# Mutations in an antibody Fv modeled against a FeoA domain

Target, a FeoA domain from Eubacteriales: MPLNLADKNKIYIIQRIVGNKDMVHRLQSLGFVVGSKISVLSEINENYVVVIKDIKIGLAKEYVKRIIVA

Starting Fv: VH: EVQLVQSGAEVKKPGASVKVSCKASGYTFTDYIIHWVRQAPGQGLEWIGGIFPYNGLTKYRQKFQGRVTMTADTSTSTVYMELSSLRSEDTAVYYCARYLQDEDSSYTPQLKMVWGQGTLVTVSS VL: DVQVTQSPSSLSASVGDRVTITCRSSQSDDDDDDDNLISWYLHKPGKAPQLLIYENSNRASGVPDRFSGSGSGTDFTLTISSLQPEDFATYYCMQDYNVPYTFGQGTKVEIK

The site on the target centered on strand residues Ile13, Gln15, Arg16 and Ala70 and loop residue Val18. Around them lay the N-terminus, Lys10 in a loop, and helical residues Lys21, Val24, His25 and Lys65. All structures and effects on binding were computed, and none was tested experimentally.

Binder residues are marked VH or VL, and each chain is numbered sequentially. Every candidate was built on and compared with the baseline, the best design up to that point.

## 1. VH Phe52Val and VL Asp96Gln

VH Phe52 in CDR-H2 rested against target Ile13 and Ala70, while VL Asp96 in CDR-L3 formed a salt bridge with target Arg16. The verdict on the pair was reduced predicted binding, and the baseline stood. The complex could not be modeled reliably. Loss of hydrophobic bulk or of the negative charge could each have been responsible.

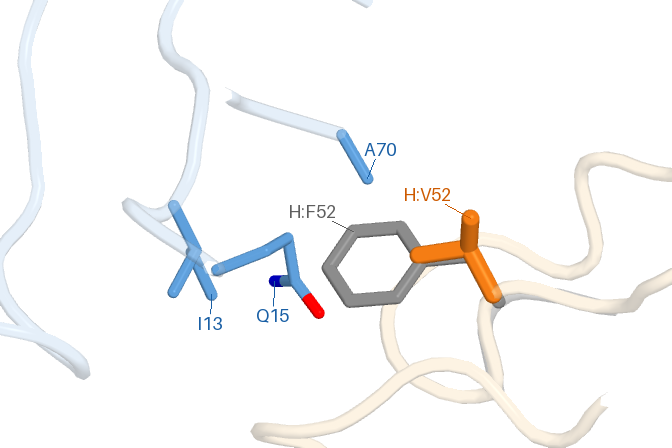
VH Phe52Val is overlaid on the earlier pose, with the old side chain gray, the new one orange, and target Ile13, Gln15 and Ala70 blue. Only one of the repeated predictions is pictured each time, with dashes for its possible hydrogen bonds; only those that persist from model to model count as bonds in the text.

## 2. VH Phe52Leu

The same ring, lying against target Ile13 and Ala70, was replaced by leucine. This mutation strengthened the predicted interaction and entered the baseline. Leucine retained the contact with Ala70. Elsewhere, VH Tyr54 reached target Lys37, VL Asp34 paired with target Lys65, and VL Asn98 met target Pro2. A smaller hydrophobic side chain may have let the surrounding loops settle closer.

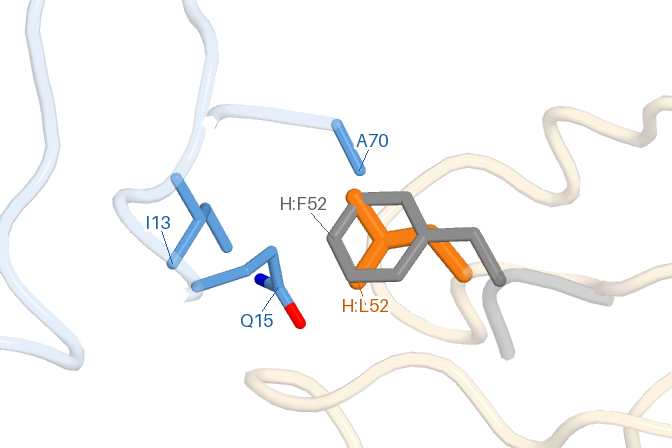
VH Phe52Leu is shown with target Ile13, Gln15 and Ala70.

## 3. VL Asp31Trp

VL Asp31 in CDR-L1 had no consistent contact with the target. With tryptophan in place, the binder roughly matched the baseline in the predictions, and the mutation was not kept. The indole lay against target Val18, Lys65 and Arg66, and the pose shifted. VL Asp35 gained a salt bridge to Arg66 while VL Asp34 lost its bridge to Lys65, so gains and losses may have canceled.

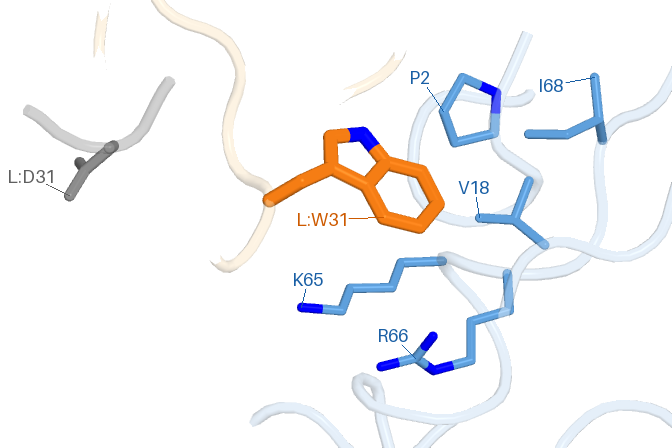
VL Asp31Trp is shown near target Val18, Lys65 and Arg66, with the old binder overlaid on the new pose.

## 4. VH Ile33Val and VL Asp96Glu

VH Ile33 in CDR-H1 touched target Gln15 and Ala70 and made a backbone hydrogen bond to Gln15. VL Asp96 held target Arg16 through a salt bridge and a backbone hydrogen bond. Together the mutations greatly worsened predicted binding and were discarded. No dependable pose emerged. Because glutamate preserved the charge, its extra length may have disturbed the fit at Arg16, although neither mutation was tested alone.

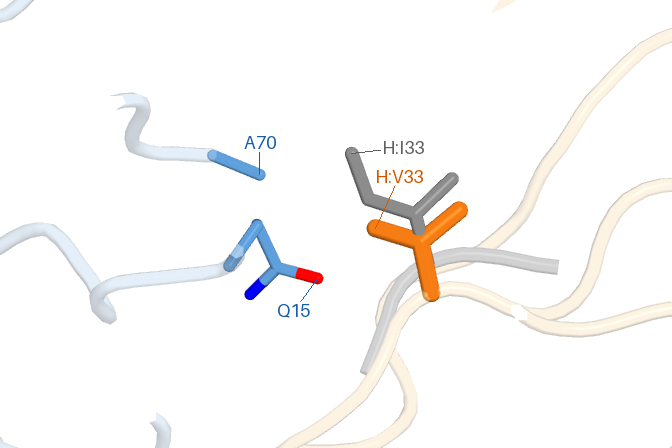
VH Ile33Val is shown with target Gln15 and Ala70.

## 5. VH Pro109Thr

VH Pro109 in CDR-H3 sat against target Val24. With threonine, predicted affinity stayed about where it was, and proline was retained. Threonine made no persistent contact, suggesting that this small hydrophobic patch contributed little.

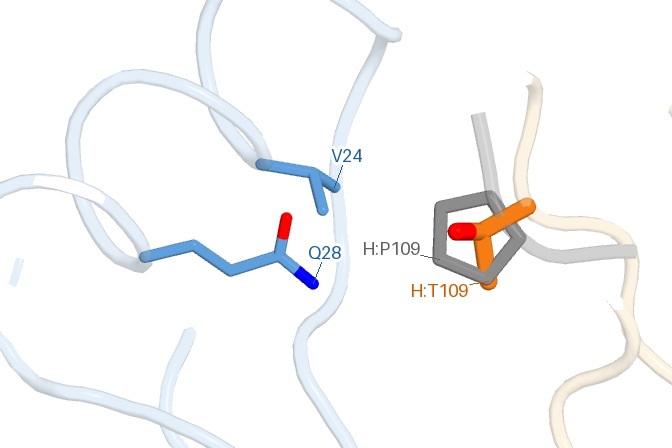
VH Pro109Thr is shown with target Val24 and Gln28.

## 6. VH Leu57Asp

VH Leu57 in CDR-H2 only grazed target Ala70. With aspartate in place, modeled binding was stronger than for the baseline, and the mutation was carried forward. The carboxylate formed a salt bridge with target Lys10. This charge pair probably outweighed the loss of the VL Asp96 backbone bond to target Arg16 and the VL Asn98 contact with target Pro2.

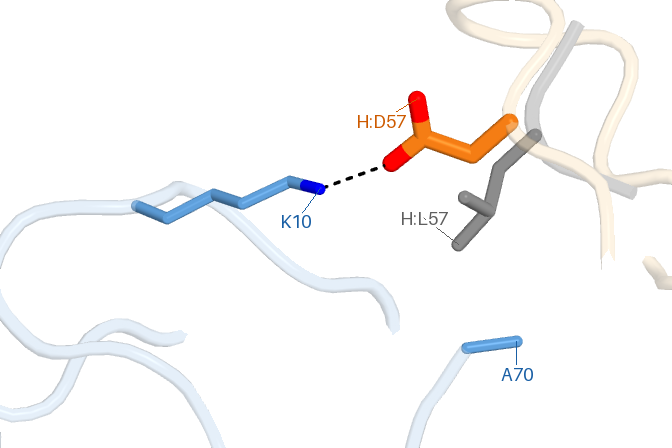
VH Leu57Asp is shown with target Lys10 and Ala70.

## 7. VH Tyr107Gly

VH Tyr107 in CDR-H3 made marginal contact with target Lys21. The computed verdict on glycine was improved binding, and it joined the baseline. Its backbone hydrogen-bonded to target His25, as did VH Glu103. VH Gln101 engaged target Arg16 and the Ile17 backbone, while VL Glu55 lost a salt bridge to Arg16. Removing the ring and freeing the backbone plausibly let the loop fit against the helix.

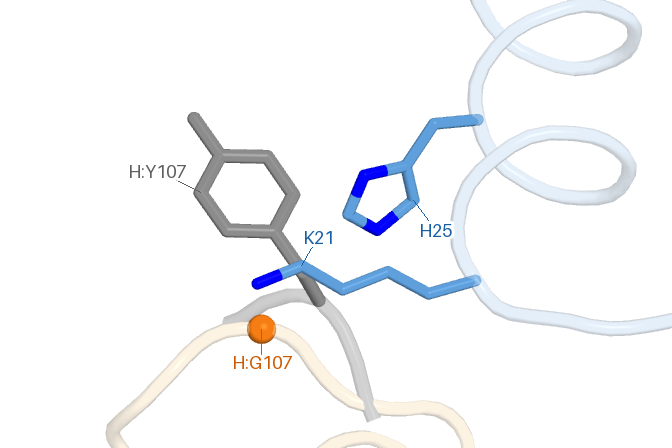
VH Tyr107Gly is shown with target Lys21 and His25.

## 8. VL Asn98Met

VL Asn98 in CDR-L3 lay against target Met1 and Pro2. Methionine left the predicted interaction essentially unchanged and was not adopted. It contacted target Leu5 instead, apparently exchanging one modest contact area for another.

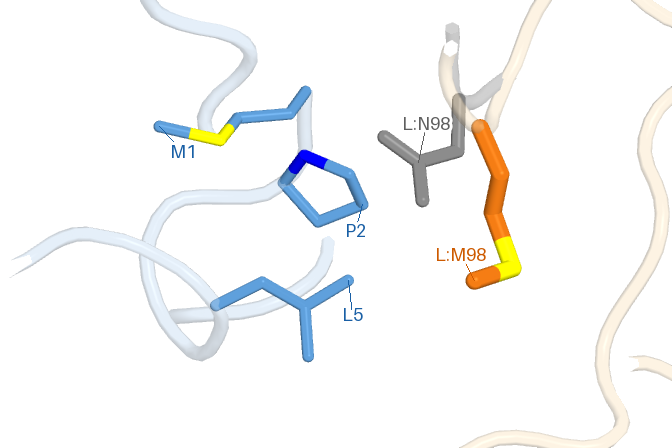
VL Asn98Met is shown with target Met1, Pro2 and Leu5.

## 9. VL Asp32Gly

VL Asp32 in CDR-L1 formed a salt bridge with target Lys61. With glycine in place, the binder was predicted to perform like the baseline, which was retained. Glycine lost the contact, but VL Asp33 took over the bridge, suggesting that neighbors in this acidic loop could substitute for one another.

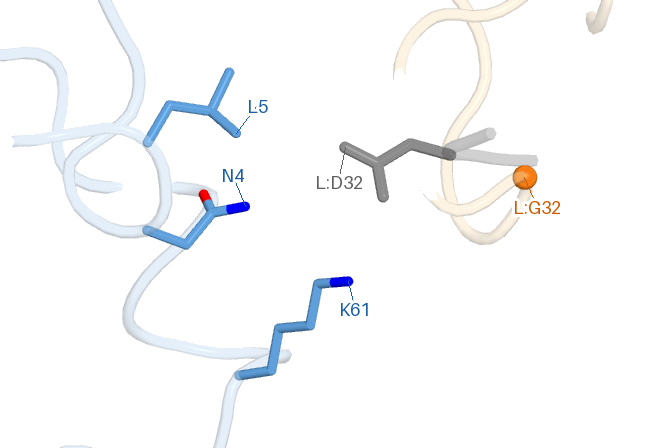
VL Asp32Gly is shown with target Asn4, Leu5 and Lys61.

## 10. VH Ile33Ala and VL Val99Glu

VH Ile33 contacted target Gln15 and Ala70, whereas VL Val99 in CDR-L3 had no stable partner on the target. The combination improved predicted binding, and both mutations were kept. Alanine gave up the side-chain packing but preserved the backbone bond to Gln15. Glutamate brushed target Met1, and VH Tyr54 gained contact with target Ile11. Less bulk may have eased the approach to the strand, but neither mutation could be credited separately.

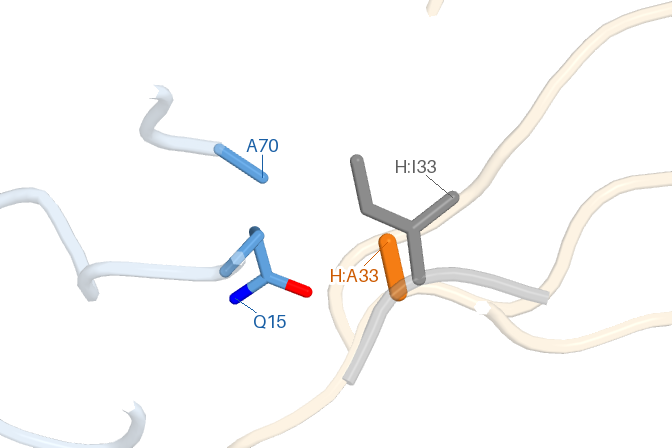
VH Ile33Ala is shown with target Gln15 and Ala70.

## 11. VL Leu37Ile

VL Leu37 in CDR-L1 leaned on target Val18. With isoleucine, computed affinity held roughly steady, and leucine stayed. The contact with Val18 became faint. At target Arg16, VH Tyr99 and VL Tyr101 made new contacts, perhaps offsetting the lost VH Leu111 packing and VL Asp96 salt bridge.

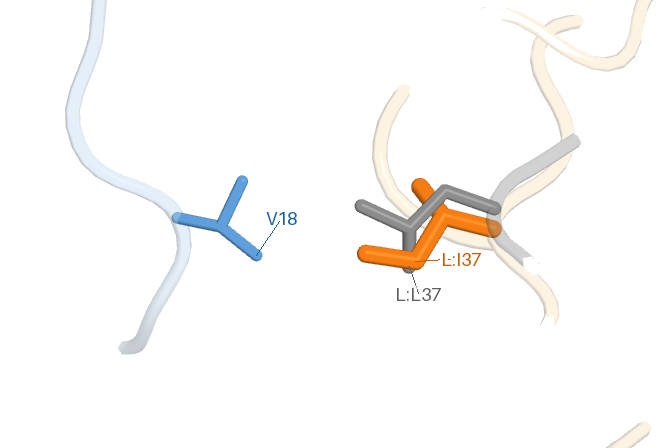
VL Leu37Ile is shown with target Val18.

## 12. VH Leu52Trp

In the baseline, VH Leu52 touched target Ile13 and Ala70. With tryptophan in place, predicted binding was weaker, so leucine remained. The indole kept both contacts and added target Tyr12, while the VL Asp96 salt bridge to target Arg16 disappeared. Since leucine had also surpassed phenylalanine, this position seemed to suit a medium aliphatic side chain better than an aromatic ring.

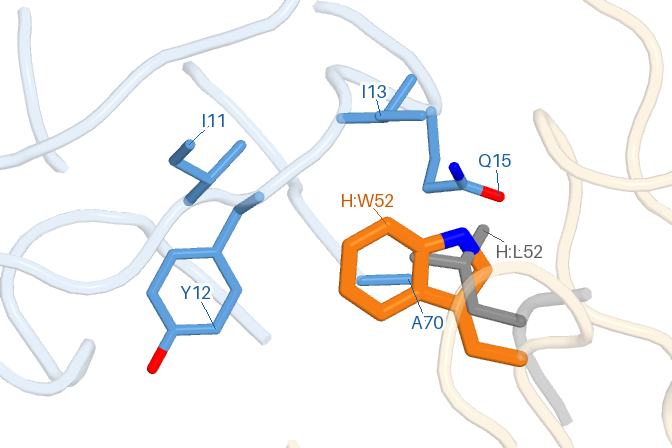
VH Leu52Trp is shown with target Tyr12, Ile13 and Ala70.

## 13. VH Ser106Ala and VL Asp33Tyr

VH Ser106 in CDR-H3 made a backbone hydrogen bond to target Lys21, and VL Asp33 in CDR-L1 skimmed target Lys65. The verdict was essentially unchanged predicted binding, and neither mutation was kept. Alanine preserved the bond, which needed no hydroxyl. Tyrosine lay along Lys65, a gain possibly balanced by lost packing between VH Glu103 and target His25.

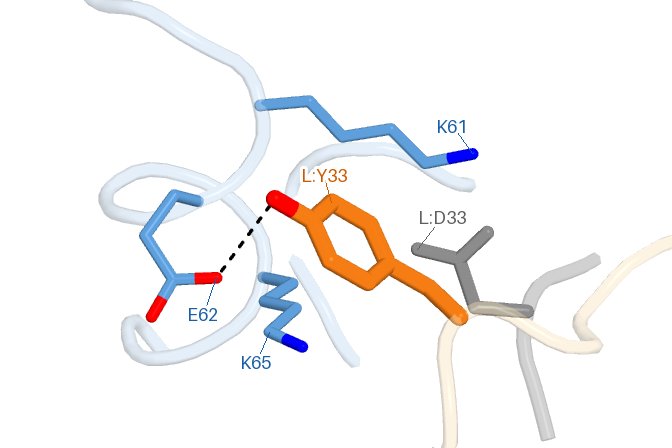
VL Asp33Tyr is shown with target Lys61, Glu62 and Lys65.

## 14. VH Lys59Val

VH Lys59 in CDR-H2 scarcely reached target Met1. Valine had little effect on the modeled interaction and was not adopted. It made no lasting contact, consistent with a peripheral position. VH Tyr99 met target Arg16 as the VL Asp96 salt bridge lapsed, and VL Asn98 left target Pro2.

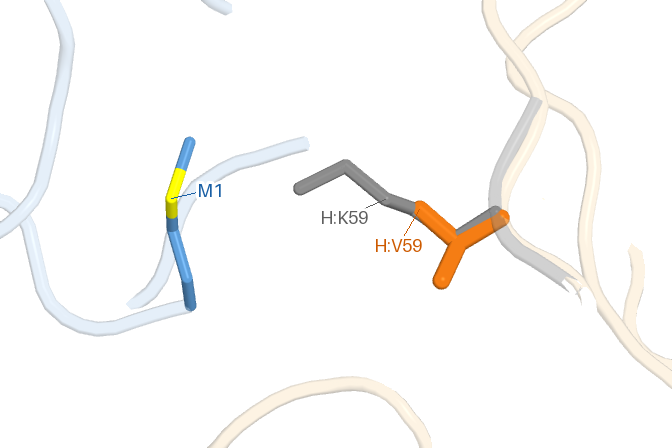
VH Lys59Val is shown with target Met1.

## 15. VL Glu55Asn

VL Glu55 in CDR-L2 touched target Val18 and hydrogen-bonded to the Gly19 backbone. With asparagine in place, the binder about equaled the baseline in predicted binding, and glutamate was retained. The shorter side chain kept only the Val18 contact. VH Tyr99 and VL Tyr101 engaged target Arg16 in place of VH Gln101, which may have compensated.

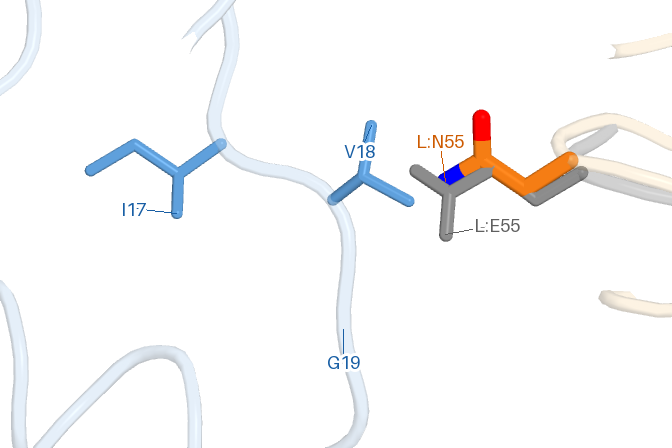
VL Glu55Asn is shown with target Ile17, Val18 and Gly19.

## 16. VH Ala33Thr

VH Ala33 held target Gln15 through a backbone hydrogen bond. Threonine left predicted binding much as it was, and alanine stayed. The backbone bond persisted and the hydroxyl also bonded to Gln15, but VH Glu103 packing against target His25 and the VL Asp96 salt bridge were lost. Tolerance of threonine, which resembles valine in shape, pointed indirectly to VL Asp96Glu as the liability in candidate 4.

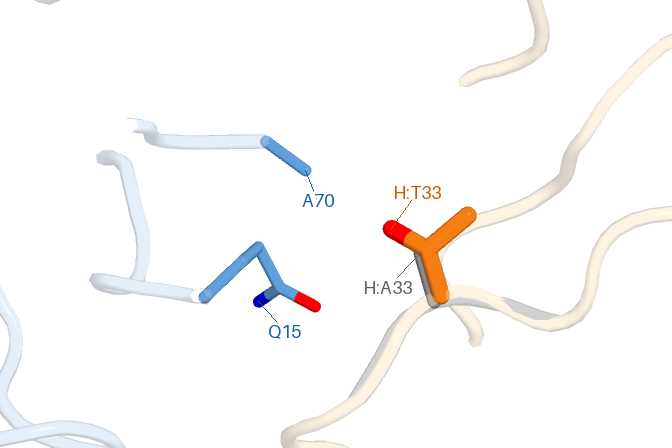
VH Ala33Thr is shown with target Gln15 and Ala70.

## Best design and target preferences

Candidate 10 ranked highest, carrying VH Ile33Ala, Phe52Leu, Leu57Asp and Tyr107Gly together with VL Val99Glu. Its interface was modeled with confidence, and its predicted binding was far better than that of the starting Fv.

Final Fv: VH: EVQLVQSGAEVKKPGASVKVSCKASGYTFTDYAIHWVRQAPGQGLEWIGGILPYNGDTKYRQKFQGRVTMTADTSTSTVYMELSSLRSEDTAVYYCARYLQDEDSSGTPQLKMVWGQGTLVTVSS VL: DVQVTQSPSSLSASVGDRVTITCRSSQSDDDDDDDNLISWYLHKPGKAPQLLIYENSNRASGVPDRFSGSGSGTDFTLTISSLQPEDFATYYCMQDYNEPYTFGQGTKVEIK

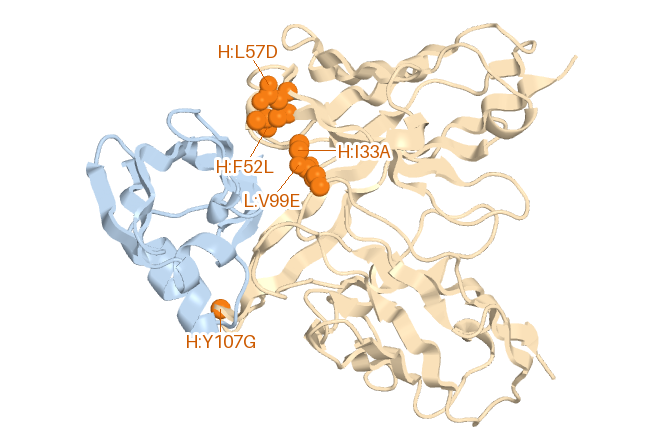
The final complex is shown with the target pale blue, the binder pale orange and the side chains that differ from the start as orange spheres.

Along the target's strands, the predictions favored a medium aliphatic residue at VH 52 against Ile13 and Ala70, with an acid at VH 57 facing Lys10. VH Tyr54, which was never varied, covered target Ile11, Ile13 and Lys37. VH 33 bonded to target Gln15 through its backbone, and alanine or threonine sufficed. At the helix, glycine was preferred to tyrosine at VH 107, and the CDR-H3 backbone bonded to target Lys21 and His25.

In the best model, VL Asp96, VH Gln101 and VH Leu111 surrounded target Arg16. VL Asp35 paired with target Lys65, VL Leu37 and VL Glu55 met target Val18, and VL Tyr97 covered target Pro2 and Ile68.

The predictions argued against aromatic bulk at VH 52 and, less certainly, against replacing VL Asp96. Both replacements fared poorly, but each came with a second mutation, and the salt bridge itself lapsed in several neutral candidates. Larger hydrophobic side chains in CDR-L1 or at VL 98 made new contacts without a predicted benefit.